# A minibinder against a short-chain dehydrogenase/reductase

The target was an oxidoreductase of the short-chain dehydrogenase/reductase family from Pseudomonadota, possibly a single domain of the full protein.

Target sequence: MLMTVMGRDSSASYYGELAGVRALITGLSPTCGVDIARKFADHRARLVVHADAISPEMDAITTVLAERASEVKLFTDACRDTESAVRFAQTAVQAYGSLDVVINLVDISEDEMAAHSDMADVEDLVAEKLTMPVHVTRIVANRMRLTLNEGMVLNVLKLPAPRTYAQAAMAGIARQALAAVTRGEAQQWAPQGIRVNAVAPTTTVVDEFTPPTSEPDIAALALYLATKPARSLTGQVFDAAGMARRGC

Starting minibinder, 90 residues: MSDYEELEEIIKEIVENLKNGDKESAVEKLNELAEKLTELGLIEEGDFLYDVAAKLVKEEGIDEEEALQILFGFAAFIKFLKYVKELRKQ

This is the structural model for those sequences.
């Protein structure tokens, strides 16, 4: 018996009810969300995927997803402003008639966290990163309402480990912004059976040996949140650290 | 003026004070910003800004440039919250 490997938390990983689930994943890249997308594909979900850029790596990822998922539709159009984000969301919501699950991936890189000389540059970064998730959620949730479909939205924030006091502050700010959006949307959509949750990193500065957030653990959480047993979970902001660290 | 617009104005004043080398005025306004964030229920953010103000006074741990980076983040945060609030009215 494969007791050690099979007896860990991985033993509860497959949810047959997710076969055919219509899932939208926005912000997918070779460095963010691949494990999440693959877990839904392994469950035979029907996927709509938005990626910011075309690349050989994204082509390879899409091929793997298509081999496992029930269906995959890839979109790579730029969605940097309100108009383009709205048009994308309207298109995505029609791909399979409606959607059941939305995973919004917000990934801020080390280069993007670098010091800025101008307030406007930081404001533009926030707008660039959050415009699509905000409009996707509004449009998809309204479609779910109109089609009398229960649903789940998960906002995933990924940040580099903070190296400076200012970067730790930015991480905290990003977490609080996501929390405010998540709680407000959860309250708005709860009467319609539409749940809105988030995963965000801890804001505590940790030593250099603290392991980074495990994307497979986030993927496991995302799968669980998409299931019927998770119907009571809305408005929650989950710590991305999982079982590694608690608040300092 | 909305609460968010008031916060934005305070942030702009702090940024200007720091750029002009007026650390004493910047610290005073940082404490004002922290108090207002706390009144709005943003307790952790308020506590953090109180700490920033203290570190800037002591000249240990942070300098004016690092304080500017922190304020750029808060400005973006407040602008985003305004945007989301306005979207939800539609």
């Amino acid at each position: 018996m494969l007791m050690t490997v099979m007896g860990r938390d991985s033993s509860a990983s497959y949810y047959g009810e997710l076969a055919g689930v219509r899932a939208l994943i926005t912000g997918l890249s070779p460095t963010c969300g691949v494990d999440i997308a693959r877990k839904f594909a392994d469950h035979r979900a029907r996927l709509v995927v938005h990626a910011d850029a075309i690349s050989p790596e994204m082509d390879a990822i899409t091929t793997v997803l298509a081999e496992r998922a029930s269906e995959v539709k890839l979109f790579t159009d730029a969605c940097r402003d309100t108009e383009s984000a709205v048009r994308f969301a309207q298109t995505a919501v029609q791909a399979y008639g409606s959607l059941d699950v939305v995973i919004n991936l917000v990934d801020i890189s080390e280069d993007e966290m670098a010091a800025h000389s101008d307030m406007a540059d930081v404001e533009d970064l926030v707008a660039e990163k959050l415009t699509m998730p905000v409009h996707v959620t509004r449009i998809v949730a309204n479609r779910m309402r109109l089609t009398l479909n229960e649903g789940m939205v998960l906002n995933v924030l990924k940040l580099p480990a903070p190296r400076t006091y200012a970067q730790a502050a930015m991480a905290g700010i990003a977490r609080q912004a996501l929390a405010a959006v998540t709680r407000g949307e959860a309250q708005q959509w709860a009467p319609q059976g539409i749940r809105v949750n988030a995963v965000a990193p801890t804001t505590t500065v940790v030593d250099e040996f603290t392991p980074p957030t495990s994307e497979p653990d986030i993927a496991a959480l995302a799968l669980y949140l998409a299931t019927k047993p998770a119907r009571s979970l809305t408005g929650q902001v989950f710590d991305a650290a999982g079982m590694a660290r608690r608040g300092c | 003026m909305s609460d968010y617009e008031e916060l934005e104005e305070i942030i702009k004043e702090i940024v200007e004070n720091l750029k002009n080398g007026d650390k004493e005025s910047a610290v005073e306004k940082l404490n004002e910003l922290a108090e207002k964030l706390t009144e709005l229920g943003l307790i952790e953010e308020g506590d953090f800004l109180y700490d920033v103000a203290a570190k800037l006074v002591k000249e240990e741990g942070i300098d004016e440039e690092e304080a500017l980076q922190i304020l750029f983040g808060f400005a973006a945060f407040i602008k985003f919250l305004k945007y989301v609030k306005e979207l939800r009215k539609q």

The site on the target was mostly helical. One stretch presented Met119, Val122, Glu123, Val126, Leu130 and Val134, and another ran from Tyr165 through Ala169, Ile173 and Gln176 to Val181. The binder faced them mainly with its helices 3 and 4.

All structures and outcomes described here were predicted, and none rests on a binding measurement. Each trial made one or more substitutions in the best design so far and was judged against it.

## A binder loop away from the site

Trial 1 made E59G in a binder loop, where Glu59 had no lasting contact with the target. Predicted binding was about level with that of the starting design, which was retained. Gly59 stayed out of contact too, so the position probably mattered little to the interface.

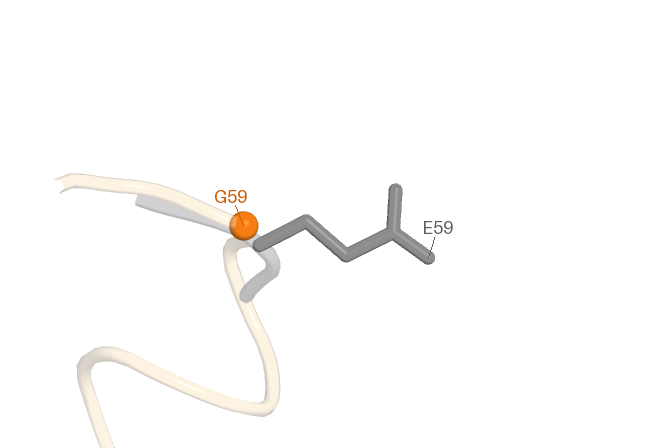
E59G, with no target residue near enough to draw; close-ups show the old side chain in gray, the new one in orange and target residues in blue. The close-ups each come from a single predicted structure, whose polar contacts are dashed; only those that persist from model to model count as bonds in the text.

## The hydrophobic patch around target Val126

Trial 2 made F72M+F80Y in binder helix 4. Phe72 had rested against target residues His116 through Met119 and Val122, and Phe80 against target Val126, Leu130, Val134, Ala177 and Val181. Modelling said the pair greatly weakened the interface. The variant could not be placed reliably on the target. Burying a tyrosine hydroxyl among nonpolar side chains may have been costly, as may losing the ring at position 72, but the trial did not separate the two.

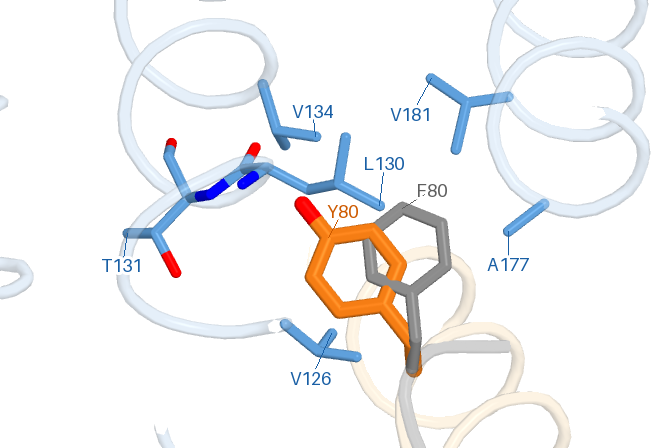
F80Y with target Val126, Leu130, Thr131, Val134, Ala177 and Val181.

Trial 3 made F80L, replacing the binder ring that sat in that same patch. The binder bearing it was predicted to stick far worse than the best design so far, and no dependable bound arrangement emerged. Leucine is hydrophobic but smaller than phenylalanine, which suggested that the patch needed the size and shape of the ring as well as its nonpolar character.

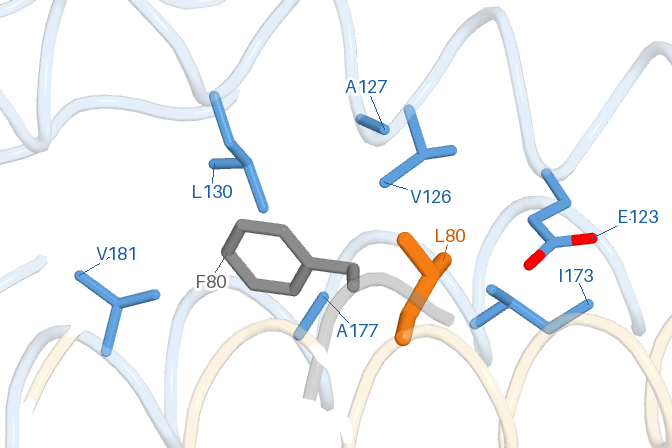
F80L among target residues including Val126, Leu130, Ala177 and Val181.

## The target helix from Tyr165 to Gln176 and its neighbours

Trial 4 made E45N+F74Y. Binder Glu45, in helix 3, had leaned on target Gln176, and binder Phe74, in helix 4, on target Ile173. Computed binding showed a gain over the best design so far, and both substitutions were carried forward.

Tyr74 kept the contact with Ile173, while Asn45 had no regular partner. Binder Glu44 lost its hydrogen bond to target Gln176, and binder Gln69 lost its contact with target Ala115 and its hydrogen bond to the target His116 backbone. These changes did not explain the gain, and neither substitution could be credited alone.

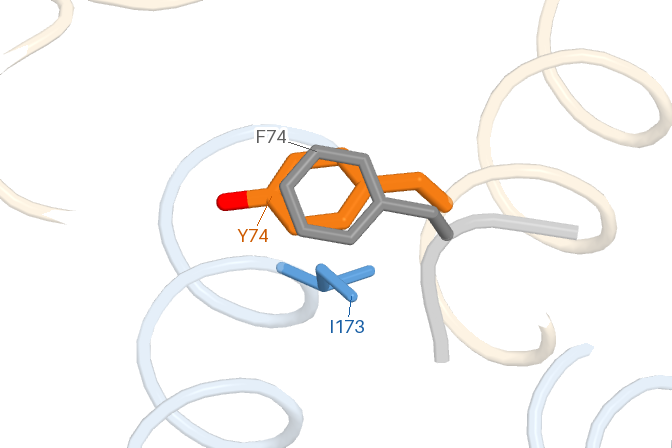
F74Y beside target Ile173.

Trial 5 made F48K+Q69P. Binder Phe48 had covered target Tyr165 and Ala169, while binder Gln69 only grazed target His116 and Ala166. The model indicated a much weaker interface and gave no trustworthy placement. Lysine put a charge where a ring had been, and proline could have distorted helix 4; either might have been responsible.

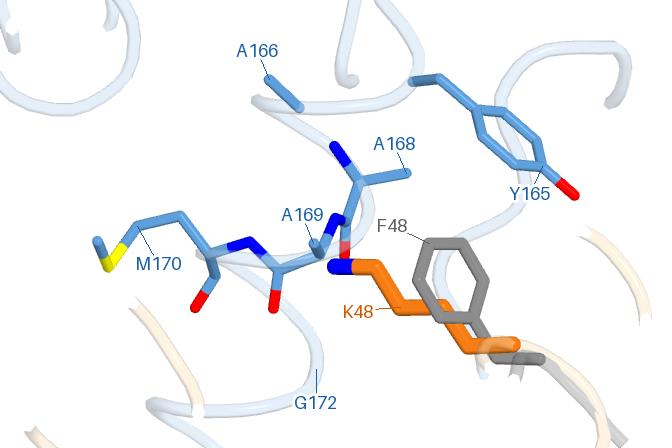
F48K, laid onto the earlier design's pose, with target residues including Tyr165, Ala168 and Ala169.

Trial 6 made D51Y+A76H. Binder Asp51 had touched and hydrogen-bonded to target Tyr165, and binder Ala76 had sat against target Val122 and Glu123. This variant was expected to hold the target far less well than the best design so far. Its bound position was uncertain. Histidine may have been too large for the alanine's space, though the change at position 51 could also have contributed.

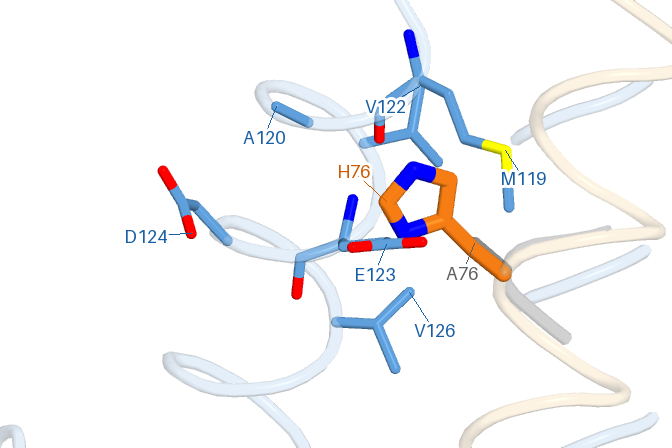
A76H, laid onto the earlier design's pose, with target residues including Met119, Val122, Glu123 and Val126.

Trial 7 made I70L+Y74Q. Binder Ile70 had nestled against target Tyr165, Ala166 and Ala169, and binder Tyr74 against target Ile173. The result for predicted binding was a large loss. There was no reliable complex to inspect, but both substitutions altered side chains on a largely nonpolar face, so poorer packing was a plausible cause.

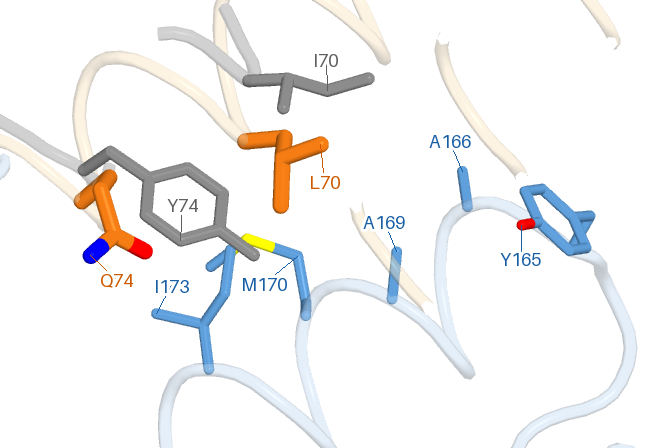
I70L+Y74Q with target Tyr165, Ala166, Ala169, Met170 and Ile173.

Trial 8 made I70L alone, at the binder position touching target Tyr165, Ala166 and Ala169. According to the model, this weakened the interface severely. Of those partners, Leu70 kept only Ala169. A new contact from binder Glu66 to target Ala166 and a restored hydrogen bond from binder Gln69 to the target His116 backbone did not compensate. Leucine and isoleucine are the same size, so the fit probably depended on isoleucine branching close to the backbone.

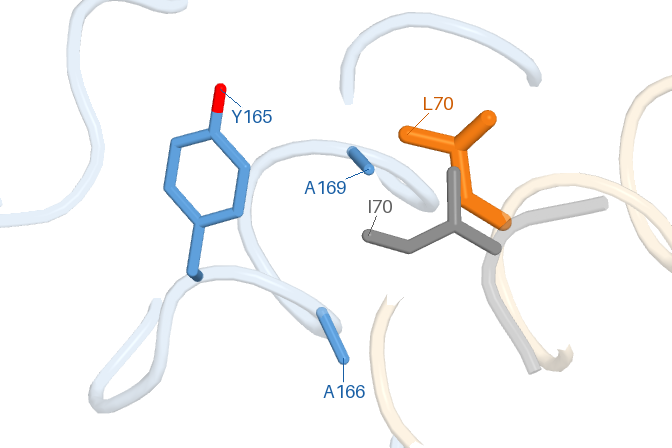
I70L with target Tyr165, Ala166 and Ala169.

## The polar edges at target Tyr165 and Arg175

Trial 9 made E66W in binder helix 4. Glu66 had lain against target Tyr165 and hydrogen-bonded to its backbone. The tryptophan variant was predicted to bind far worse than the best design so far. Trp66 touched target Tyr165 and Ala166 without that bond, and binder Phe48, Asp51 and Val52 lost interactions with Tyr165. New contacts appeared farther along the target, at Gln176, Ala180 and Arg183. A carboxylate suits the exposed backbone NH groups at the start of a helix, a role the bulky indole presumably could not fill.

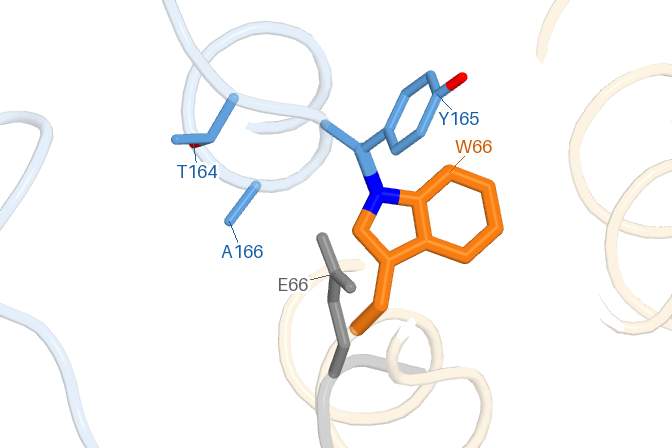
E66W with target Thr164, Tyr165 and Ala166.

Trial 10 made E66N, exchanging the same backbone-bonded glutamate for a shorter, neutral side chain. Computed binding fell relative to the best design so far, though less than with tryptophan. Asn66 made no persistent contact, and target Tyr165 lost its hydrogen bond to binder Asp51 and its contact with binder Val52. Both replacements gave up the backbone bond, suggesting that glutamate's reach and charge mattered.

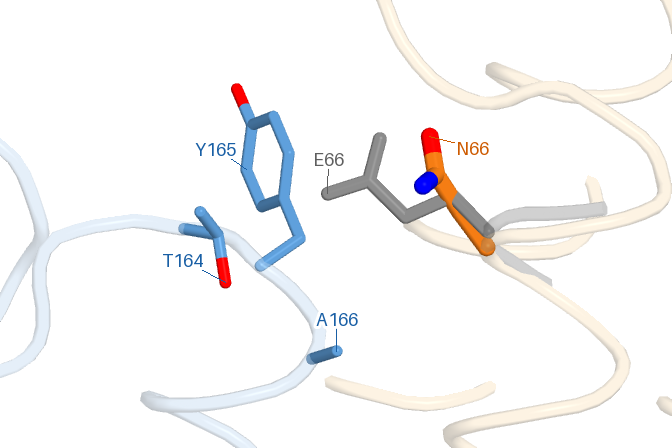
E66N with target Thr164, Tyr165 and Ala166.

Trial 11 made E44R in binder helix 3. At this stage Glu44 formed salt bridges with target Arg175 and Arg183 and touched target Gln176. Modelling said the substitution weakened the interface. Arg44 merely brushed Gln176 and the salt bridges were gone, probably because a positive side chain was repelled by the target's arginines.

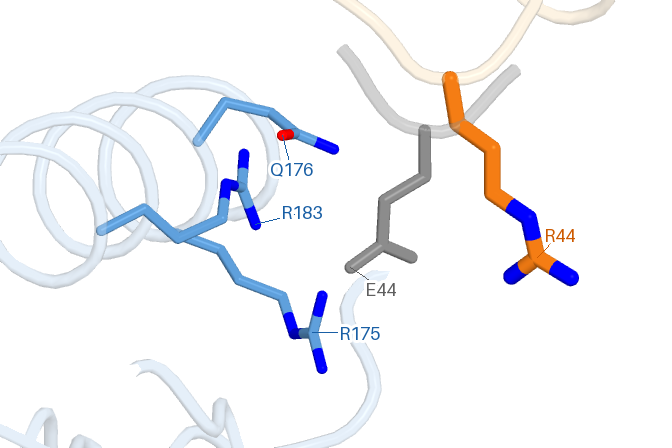
E44R with target Arg175, Gln176 and Arg183.

## The centre of the interface at target Val122

Trial 12 made A76F, where the binder's methyl group had met target Val122 and Glu123. The binder carrying it was predicted to stick much less well than the best design so far. Phe76 reached target Ile108 and Val126 instead, and the whole binder shifted. Some contacts formed elsewhere, but binder Phe72 left target Met119 and binder Phe80 left target Val126. Position 76 apparently had no room for a ring, a reading consistent with the earlier variant containing A76H.

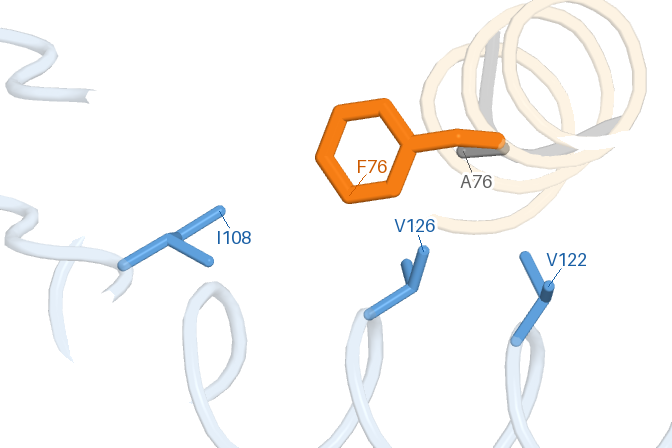
A76F, with the old binder laid onto the new pose, beside target Ile108, Val122 and Val126.

Trial 13 made G73I in binder helix 4, where Gly73 had only skimmed target Val122 and Ile173. Predicted binding showed a large gain, and this variant became the best design so far. Ile73 contacted target Val122, Ala166, Ala169, Met170 and Ile173, bridging the two stretches of the site. It likely filled a hydrophobic hollow, and replacing glycine may also have steadied the helix. The hydrogen bond from binder Asp51 and the contact from binder Val52 to target Tyr165 were lost here too, so neither appeared essential.

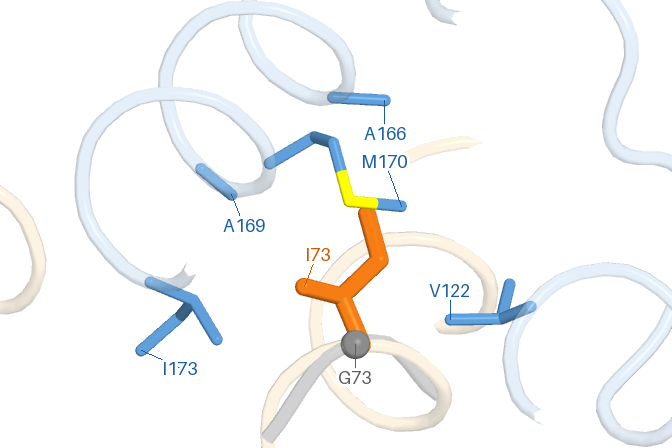
G73I with target Val122, Ala166, Ala169, Met170 and Ile173.

## From target Gln176 across to His116

Trial 14 made L42D in a binder loop, where Leu42 had been in only faint contact with target Gln176. The model said it strengthened the interface, and it was carried forward. Asp42 settled against Gln176, binder Glu44 hydrogen-bonded to target Thr203, and binder Asn45 met target Gly172 and bonded to its backbone. Meanwhile binder Ile73 lost contact with target Ala169 and Ile173, and binder Phe77 with Gln176. A small polar residue may have suited this rim better than leucine and let its neighbours form hydrogen bonds.

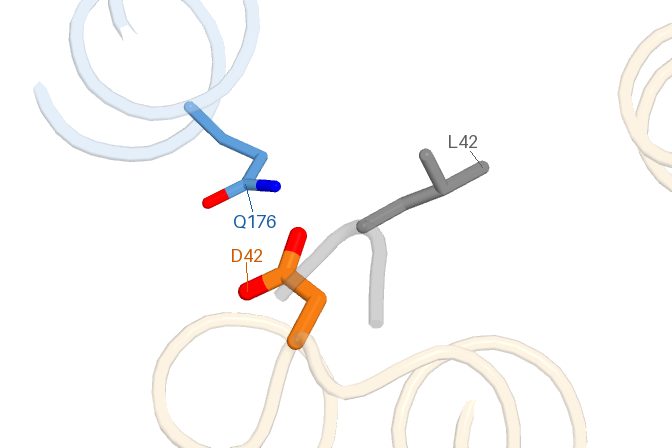
L42D, with the old binder laid onto the new pose, beside target Gln176.

Trial 15 made Q69V, at a binder position that lightly touched target His116 and Ala166. The variant was expected to bind about as well as the best design so far, and it was not adopted. Val69 was just as marginal a contact, although binder Phe77 gained one with target Leu130. Position 69 was probably too peripheral for a small hydrophobic side chain to add much.

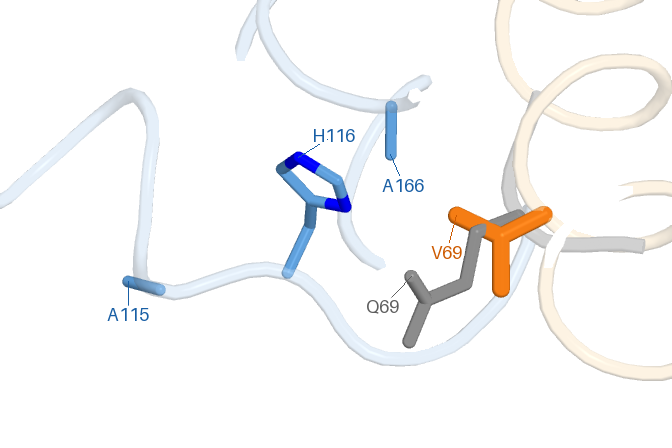
Q69V with target Ala115, His116 and Ala166.

Trial 16 made N45I+I73M. Binder Asn45 had hydrogen-bonded to the backbone of target Gly172, and binder Ile73 had fitted against target Val122, Ala166 and Met170. Computed binding dropped far below that of the best design so far. Ile45 lay on target Gln176 without the backbone bond, while Met73 kept Val122 and Met170 but traded Ala166 for target Ile173. Among other changes, binder Glu44 lost its bond to target Thr203, though binder Asp51 and Arg88 gained hydrogen bonds. The lost bonds at the rim, a poorer fit of flexible methionine, or both could have been the cause.

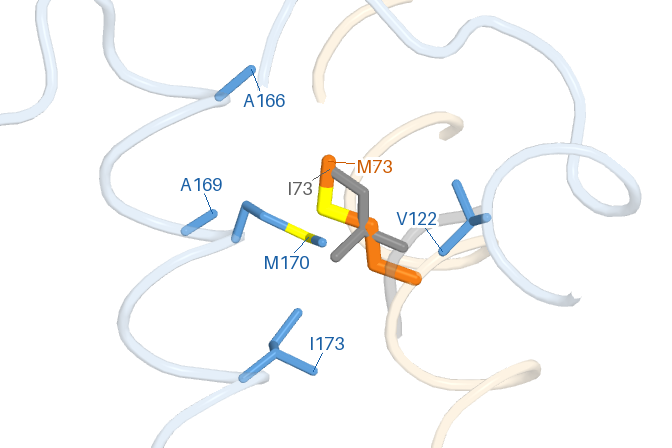
I73M with target Val122, Ala166, Ala169, Met170 and Ile173.

## The target helix from Ala177 to Gln188

Trial 17 made R88K near the binder's C-terminus, where Arg88 had lain along target Gly184 and Gln188. In the model, this left the interface about as strong as before, and arginine was retained. Lys88 only just reached those residues, and binder Glu44 gained packing against target Thr203. The arginine's closer contact seemed to contribute little, although the need for a positive charge went untested.

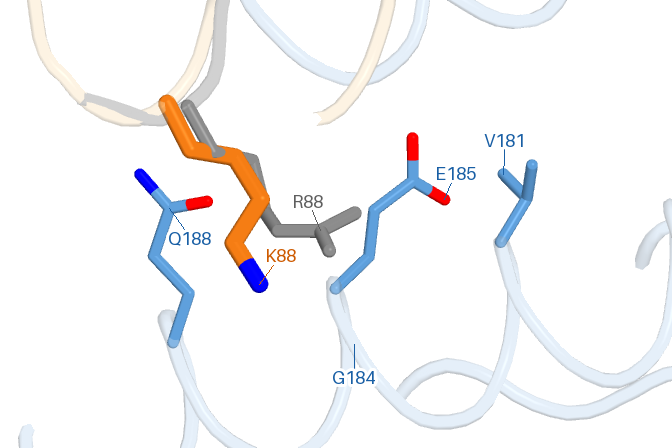
R88K with target Val181, Gly184, Glu185 and Gln188.

Trial 18 made L81V in binder helix 4, where Leu81 had touched target Ala177. The binder bearing it was predicted to stick about as well as the best design so far, which stayed unchanged. Val81 still reached Ala177, so either aliphatic side chain appeared sufficient.

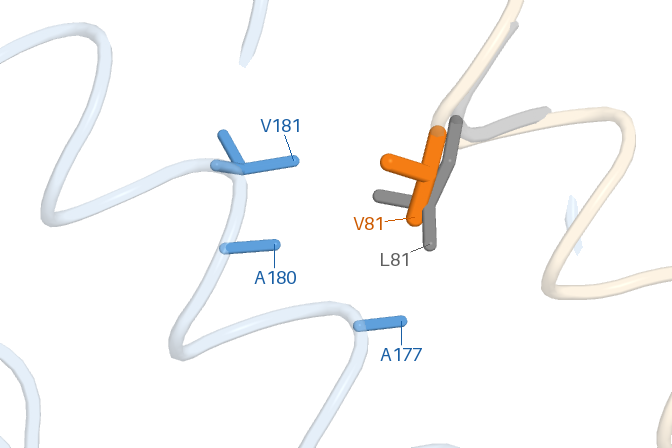
L81V with target Ala177, Ala180 and Val181.

## What this target wants from a binder

The best design overall came from trial 14 and carried L42D+E45N+G73I+F74Y. It was predicted to bind far better than the starting design, and its interface was modelled with confidence.

Final sequence: MSDYEELEEIIKEIVENLKNGDKESAVEKLNELAEKLTELGDIENGDFLYDVAAKLVKEEGIDEEEALQILFIYAAFIKFLKYVKELRKQ

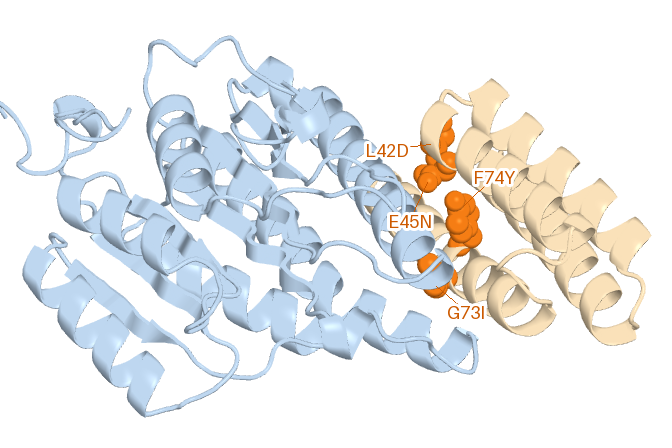
The final complex, with the target in pale blue, the binder in pale orange and the side chains that differ from the start as orange spheres.

The predictions favored a closely fitted hydrophobic face on binder helix 4. That meant phenylalanine at position 80 against target Val126, Leu130 and Val134, isoleucine at 70 against target Tyr165, Ala166 and Ala169, and a small alanine at 76 beside target Val122. The largest gain came from isoleucine in place of glycine at 73, between target Val122 and Met170. Binder Phe48, Phe72, Tyr74 and Phe77 added aromatic contacts, and binder Lys79 formed a salt bridge with target Glu123, but none of these was tested alone.

At the edges, the predictions favored acidic binder residues: Glu66 to reach the target backbone at Tyr165 and Ala166, and Asp42 and Glu44 near target Gln176 and Thr203. Binder Asn45 bonded to the target Gly172 backbone, though its separate contribution was unknown. Binder positions 59, 69, 81 and 88 tolerated the single substitutions tried.

The predictions disfavored a bulky ring at binder position 76, a positive charge at 44, and side chains at 66 that gave up the backbone hydrogen bond. They also disfavored leucine at 70 or 80, where seemingly conservative hydrophobic swaps brought large losses in predicted binding.